# Designing a small binder for a HigB family toxin

The target is a HigB family toxin from a type II toxin-antitoxin system of Chryseobacterium taklimakanense.

Target sequence: MRIIAVSTIKKFYTENADSKTALEAWYKTAKAAQWQTLADIRNDFNSVDYVGNKRYVFNIKGNDYRLVAKILLGQKIIYIRFIGSHSEYDKINCKTI

Starting binder, 63 residues: QLSEKEFLALALRAILAGKEPEQVPAFSEEQKARYTEFLNNSEVLFDALHREYTDDEIDAIAQ

The two are predicted to dock like this:
Amino acid sequence: MRIIAVSTIKKFYTENADSKTALEAWYKTAKAAQWQTLADIRNDFNSVDYVGNKRYVFNIKGNDYRLVAKILLGQKIIYIRFIGSHSEYDKINCKTI
Amino acid sequence: QLSEKEFLALALRAILAGKEPEQVPAFSEEQKARYTEFLNNSEVLFDALHREYTDDEIDAIAQ
């Protein structure tokens, strides 16, 4: 999958150093993937939630962080919309971010 | 008229927003046809982007 953007990930773990290992692991798996369906995503990330409007929510470092991506399965693009703590995630509209 | 760099940047933002060609009024008819090609094969878009932009610049366009 093509990921937009690696700079979003780097900015986040520069400010949240404990997320780095988990975000890098997520990135490596997602970059190498060729997802066509939600089932394919769940084979790599079994706890991923589909929240509508092509948005998928991933758990990063257990339950510490959430990553929201718009995934264009036809175009093989992952567009990262949000990375944050659980409490920051509660303040966003994950369907429209 | 959009330059090639301007067209590709707008096309990237439009595809990420899920827009159809008709939803981008700045596109000429030729540019709508090229955008349709990008929707069917995103590698064509990224090959063109990499001729005009660095990876860091592509990331900045998407932000």

The site lies mainly on the target's strands, where hydrophobic Ile4, Leu72, Ile77 and Tyr79 sit alongside positively charged Arg2 and Lys70, with Ala5 and Gln75 in loops. All structures and outcomes here are computed predictions, with nothing measured in a lab.

Each mutant changes the binder and is compared with the reference, the best design so far.

## Leu16 to Trp, Leu39 to Lys, Phe46 to Leu, Gln63 to Glu

Are these changes deleterious to binding?

Result: Yes, severely so in the prediction. In the reference, Leu16 in helix 1 rests on target Ile4 and Tyr79, and Phe46 in helix 3 covers target Arg2, Ile4 and Ile77. Resizing both may spoil the hydrophobic fit, but the mutant has no reliable placement to inspect.

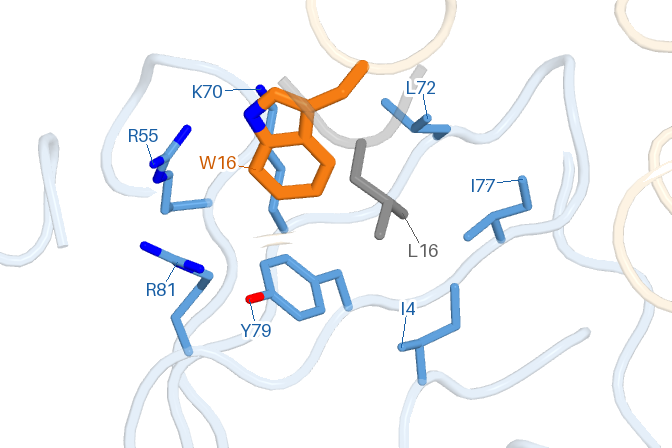
Leu16 to Trp near target Ile4, Lys70 and Tyr79, with the old side chain gray, the new one orange and target residues blue. Only one of the repeated predictions is pictured each time, with dashes for its possible hydrogen bonds; the discussion ignores those that don't recur across predictions.

## Ile15 to Tyr, Gly18 to Trp, Ser42 to Tyr, Phe46 to Trp

Does this mutant represent an improvement?

Result: No, a large predicted regression, with no dependable binding position. Small Ser42 in helix 3 normally hydrogen-bonds to the backbone of target Gln75. Bulky rings here and at the other positions could crowd the interface.

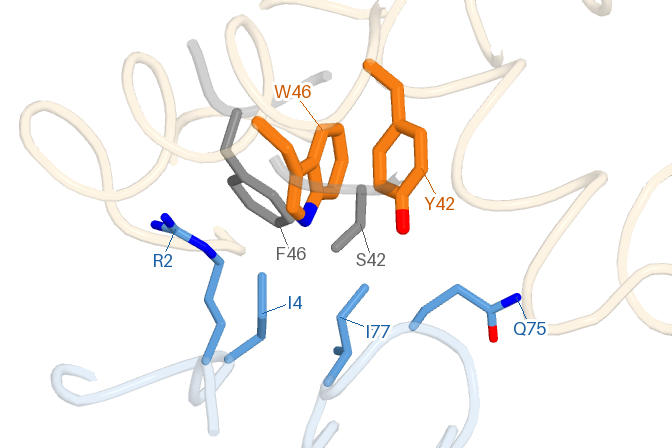
Ser42 to Tyr and Phe46 to Trp, overlaid on the earlier pose, near target Arg2, Ile4, Gln75 and Ile77.

## Val24 to Glu, Ser42 to Ala, Val44 to Gln, Asp56 to Glu

Is the effect on affinity enhancing, neutral or detrimental?

Result: Detrimental in the model, and the placement becomes uncertain. Of these residues, only Ser42 steadily touches the target. Alanine lacks its hydrogen-bonding hydroxyl, a plausible but unisolated cause.

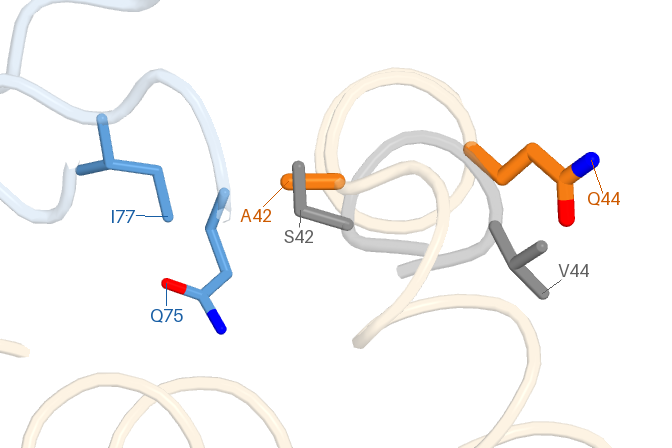
Ser42 to Ala and Val44 to Gln, with target Gln75 and Ile77.

## Gly18 to Glu

How does this change look for binding?

Result: Promising: predicted binding improves. Gly18, in the loop after helix 1, only grazes target Lys70. Glutamate lies against target Lys54, Lys70 and Leu72 and forms salt bridges with both lysines, so complementary charge probably explains the gain. This mutant becomes the reference.

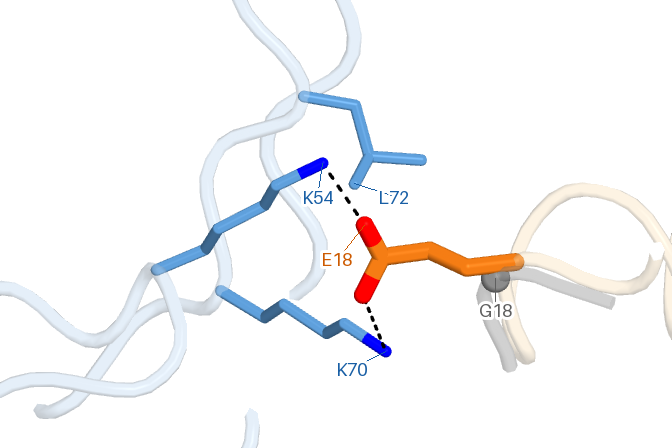
Gly18 to Glu with target Lys54, Lys70 and Leu72.

## Ile15 to Val, Glu18 to Lys, Phe46 to Arg, Gln63 to Ala

Do these changes make a weaker binder?

Result: Yes, much weaker by prediction, with no trustworthy pose. Lys18 would face the target's lysines, and Arg46 would bring positive charge to the patch beside target Arg2. Either could repel the target.

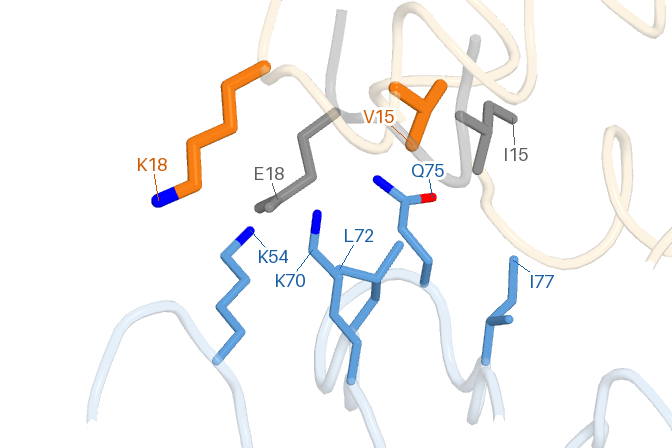
Glu18 to Lys and Ile15 to Val near target Lys54, Lys70 and Leu72.

## Leu12 to Tyr, Ile15 to Met, Ala17 to Met, Glu18 to Leu

Is this combination deleterious to binding?

Result: Yes, predicted binding falls sharply and the complex is unresolved. Leucine cannot make Glu18's salt bridges. The other positions have little or no target contact, though changing them could disturb helix 1.

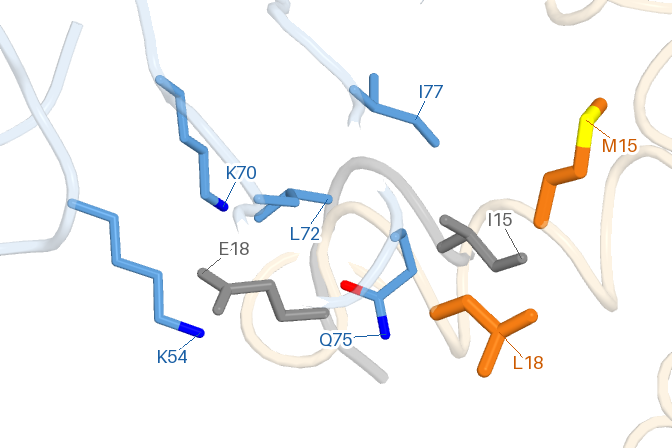
Glu18 to Leu and Ile15 to Met, overlaid on the earlier pose, near target Lys54, Lys70 and Leu72.

## Ile15 to Phe, Ala17 to Gly, Glu18 to His, His50 to Leu

Does this mutant bind better?

Result: No, it is predicted to bind far worse, without a clear position on the target. Histidine removes the negative charge facing the lysines, and Gly17 may loosen the end of helix 1. Their effects cannot be separated.

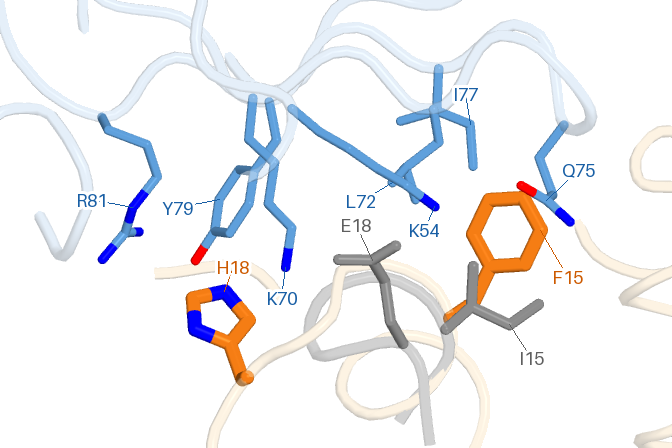
Glu18 to His and Ile15 to Phe, overlaid on the earlier pose, near target Lys54, Lys70 and Leu72.

## Leu16 to Phe, Glu18 to Arg, Phe46 to Ala, Gln63 to Phe

How should the effect on affinity be classified?

Result: Strongly detrimental, as computed. No convincing complex emerges, perhaps because Arg18 reverses a favorable charge while Ala46 removes the ring covering target Ile4 and Ile77.

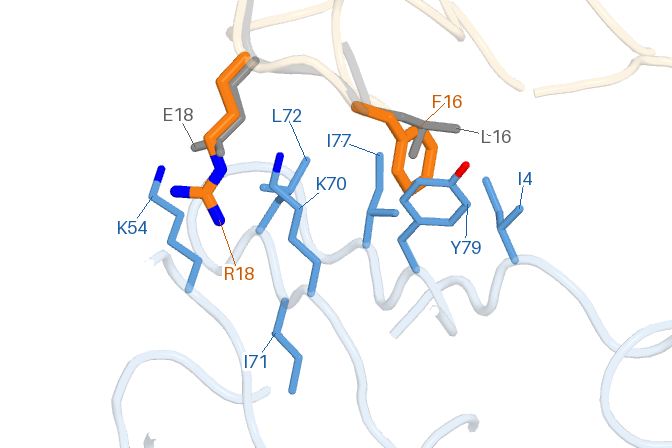
Leu16 to Phe and Glu18 to Arg, overlaid on the earlier pose, near target Lys54, Lys70 and Tyr79.

## Leu16 to Ile

How does this swap look for binding?

Result: Very poor; predicted binding deteriorates greatly and the placement is unreliable. Leu16 rests on target Tyr79 while its backbone hydrogen-bonds to target Lys70. Isoleucine is equally large and hydrophobic but branches nearer the backbone, suggesting that exact shape matters here.

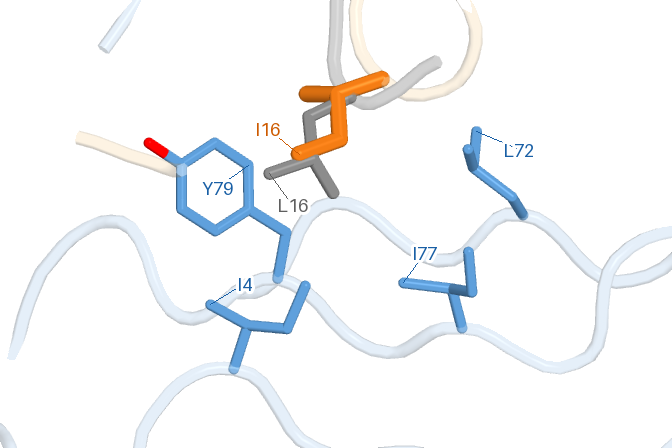
Leu16 to Ile with target Ile4, Leu72, Ile77 and Tyr79.

## Leu16 to Phe, Leu39 to Pro, Ser42 to Ile, Glu43 to Arg

Do these changes weaken the binder?

Result: Yes, drastically in the model, leaving no credible pose. In the reference, Glu43 in helix 3 forms a salt bridge with target Arg2, which arginine would repel. Losing Leu16's shape and Ser42's hydroxyl may also contribute, as may proline in helix 2.

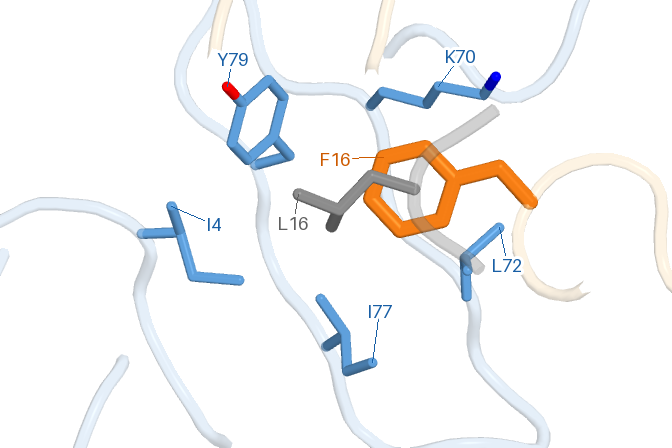
Leu16 to Phe near target Ile4, Lys70 and Tyr79.

## Glu18 to Trp

Is this change deleterious to binding?

Result: Yes, the predicted loss is large, and the binder cannot be placed with confidence. Tryptophan is bulky and uncharged, so it cannot pair with the target's lysines as glutamate does. Extra surface appears to be no substitute for charge.

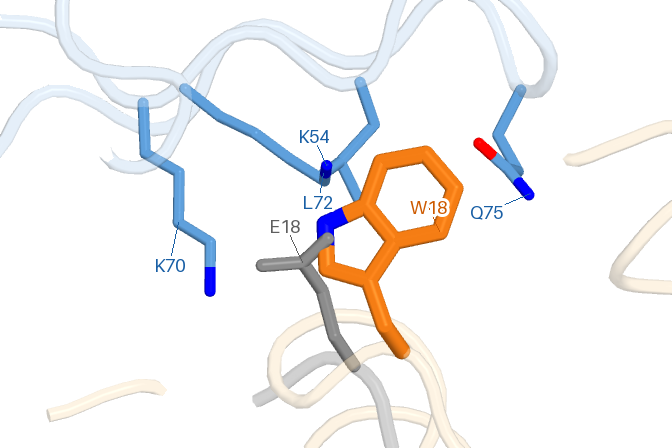
Glu18 to Trp with target Lys54, Lys70, Leu72 and Gln75.

## Lys19 to Glu, Ser28 to Thr, Glu29 to Pro, Leu39 to Arg

Does this mutant represent an improvement?

Result: Yes, a predicted improvement, which the contacts do not explain. Positions 19, 28 and 29 have no steady hold on the target. Arg39 only brushes target Gln75, losing the hydrogen bond made by Leu39's backbone, and Ser42 stops packing against Gln75. All four changes enter the reference.

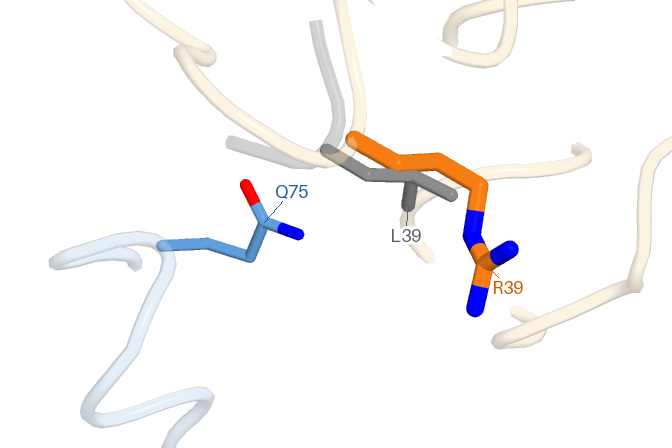
Leu39 to Arg beside target Gln75.

## Phe46 to Leu

Is the effect on affinity enhancing, neutral or detrimental?

Result: Detrimental, by a wide predicted margin. Leucine still reaches target Arg2 but loses Ile4 and Ile77, and the binder's Glu18 no longer packs against target Lys70. The broad phenyl ring seems necessary to span this patch and may steady the wider interface.

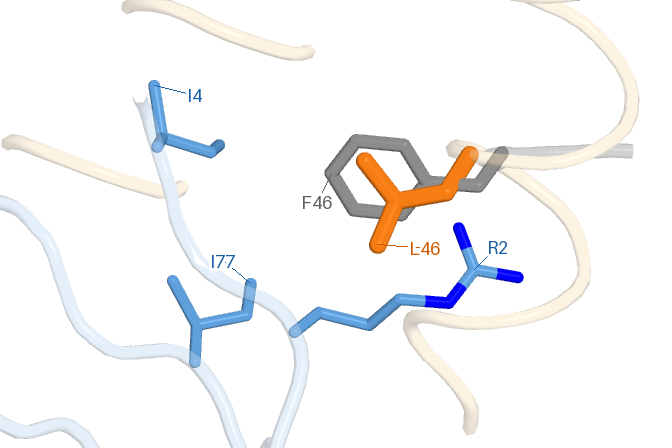
Phe46 to Leu with target Arg2, Ile4 and Ile77.

## Ala62 to Ser

How does this change look for binding?

Result: Promising, with better predicted binding. Position 62, in helix 4, hydrogen-bonds through its backbone to target Tyr79 before and after. The hydroxyl adds no evident contact, but Ser42 packs against target Gln75 again, hinting at a small shift in seating. Ser62 joins the reference.

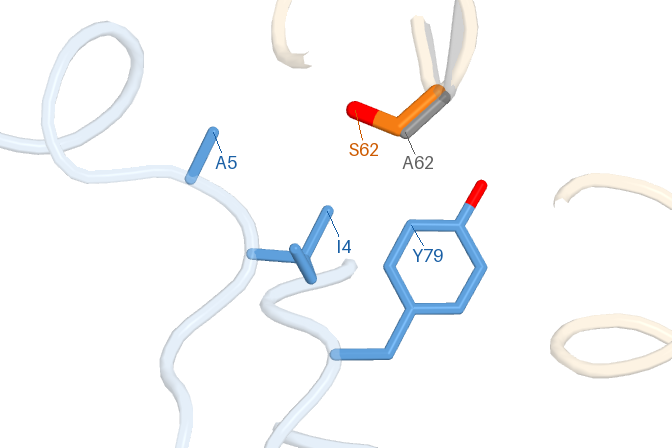
Ala62 to Ser with target Ile4, Ala5 and Tyr79.

## Ile15 to Leu

Does this change make a weaker binder?

Result: No, predicted binding is about the same. Both side chains skim target Leu72 and Ile77, and leucine also grazes Gln75. Such light contact probably leaves room for either shape. The reference keeps Ile15.

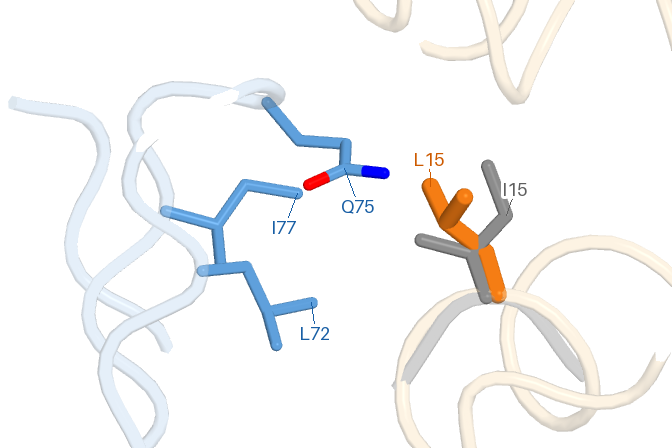
Ile15 to Leu with target Leu72, Gln75 and Ile77.

## Arg39 to Lys, Val44 to Arg, His50 to Glu, Asp55 to Thr

Are these changes deleterious to binding?

Result: No, they are predicted to be advantageous. His50 in helix 3 hardly reaches target Arg2, whereas Glu50 forms a salt bridge with it. Position 39 still just brushes target Gln75, and positions 44 and 55 make no steady contact. The bridge is a likely contributor, though untested alone. All four changes are kept.

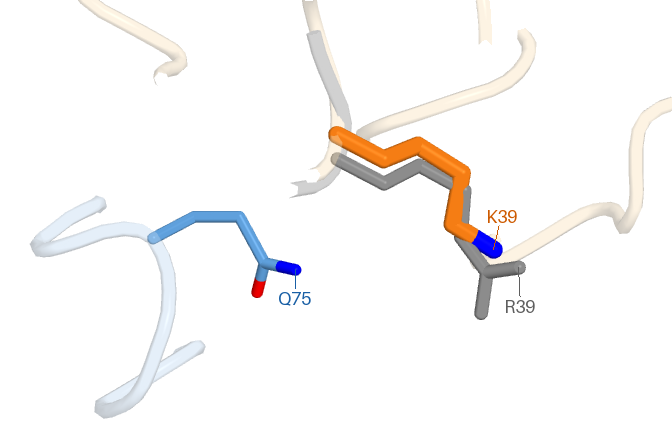
Arg39 to Lys beside target Gln75.

## What this target wants from a binder

That last mutant is the best overall, with a confidently modelled interface and far better predicted binding than the start.

Final binder: QLSEKEFLALALRAILAEEEPEQVPAFTPEQKARYTEFKNNSERLFDALEREYTTDEIDAISQ

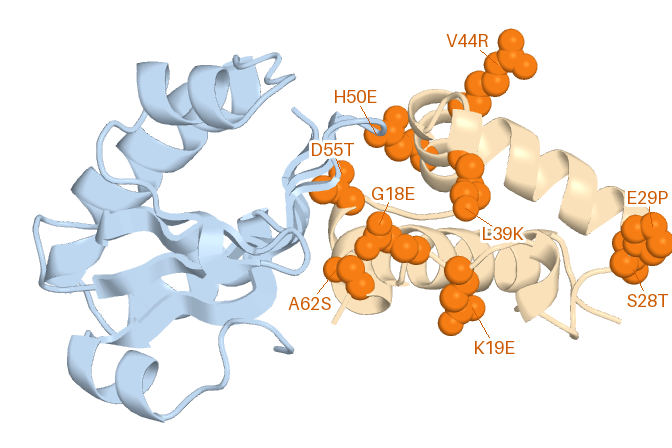
The final complex, with the target pale blue, the binder pale orange and side chains that differ from the start as orange spheres.

The predictions favor closely fitted hydrophobic residues: the binder's Leu16 against target Tyr79, and its Phe46 across target Arg2, Ile4 and Ile77. Around them they favor negative charge, with Glu18 pairing with target Lys54 and Lys70, and Glu43 and Glu50 with target Arg2.

Small polar residues complete the modelled interface. The binder's Ser42 hydrogen-bonds to the backbone of target Gln75, Asp59 to target Ser7, and the backbone of Ser62 to target Tyr79. Positions 15 and 39 appear more tolerant.

The predictions argue against reshaping Leu16, shrinking Phe46 or replacing Glu18 with a bulky uncharged residue, each costly as a single change. They also discourage removing Ser42's hydroxyl or placing positive charge opposite the target's lysines and Arg2, although that evidence comes only from combined changes.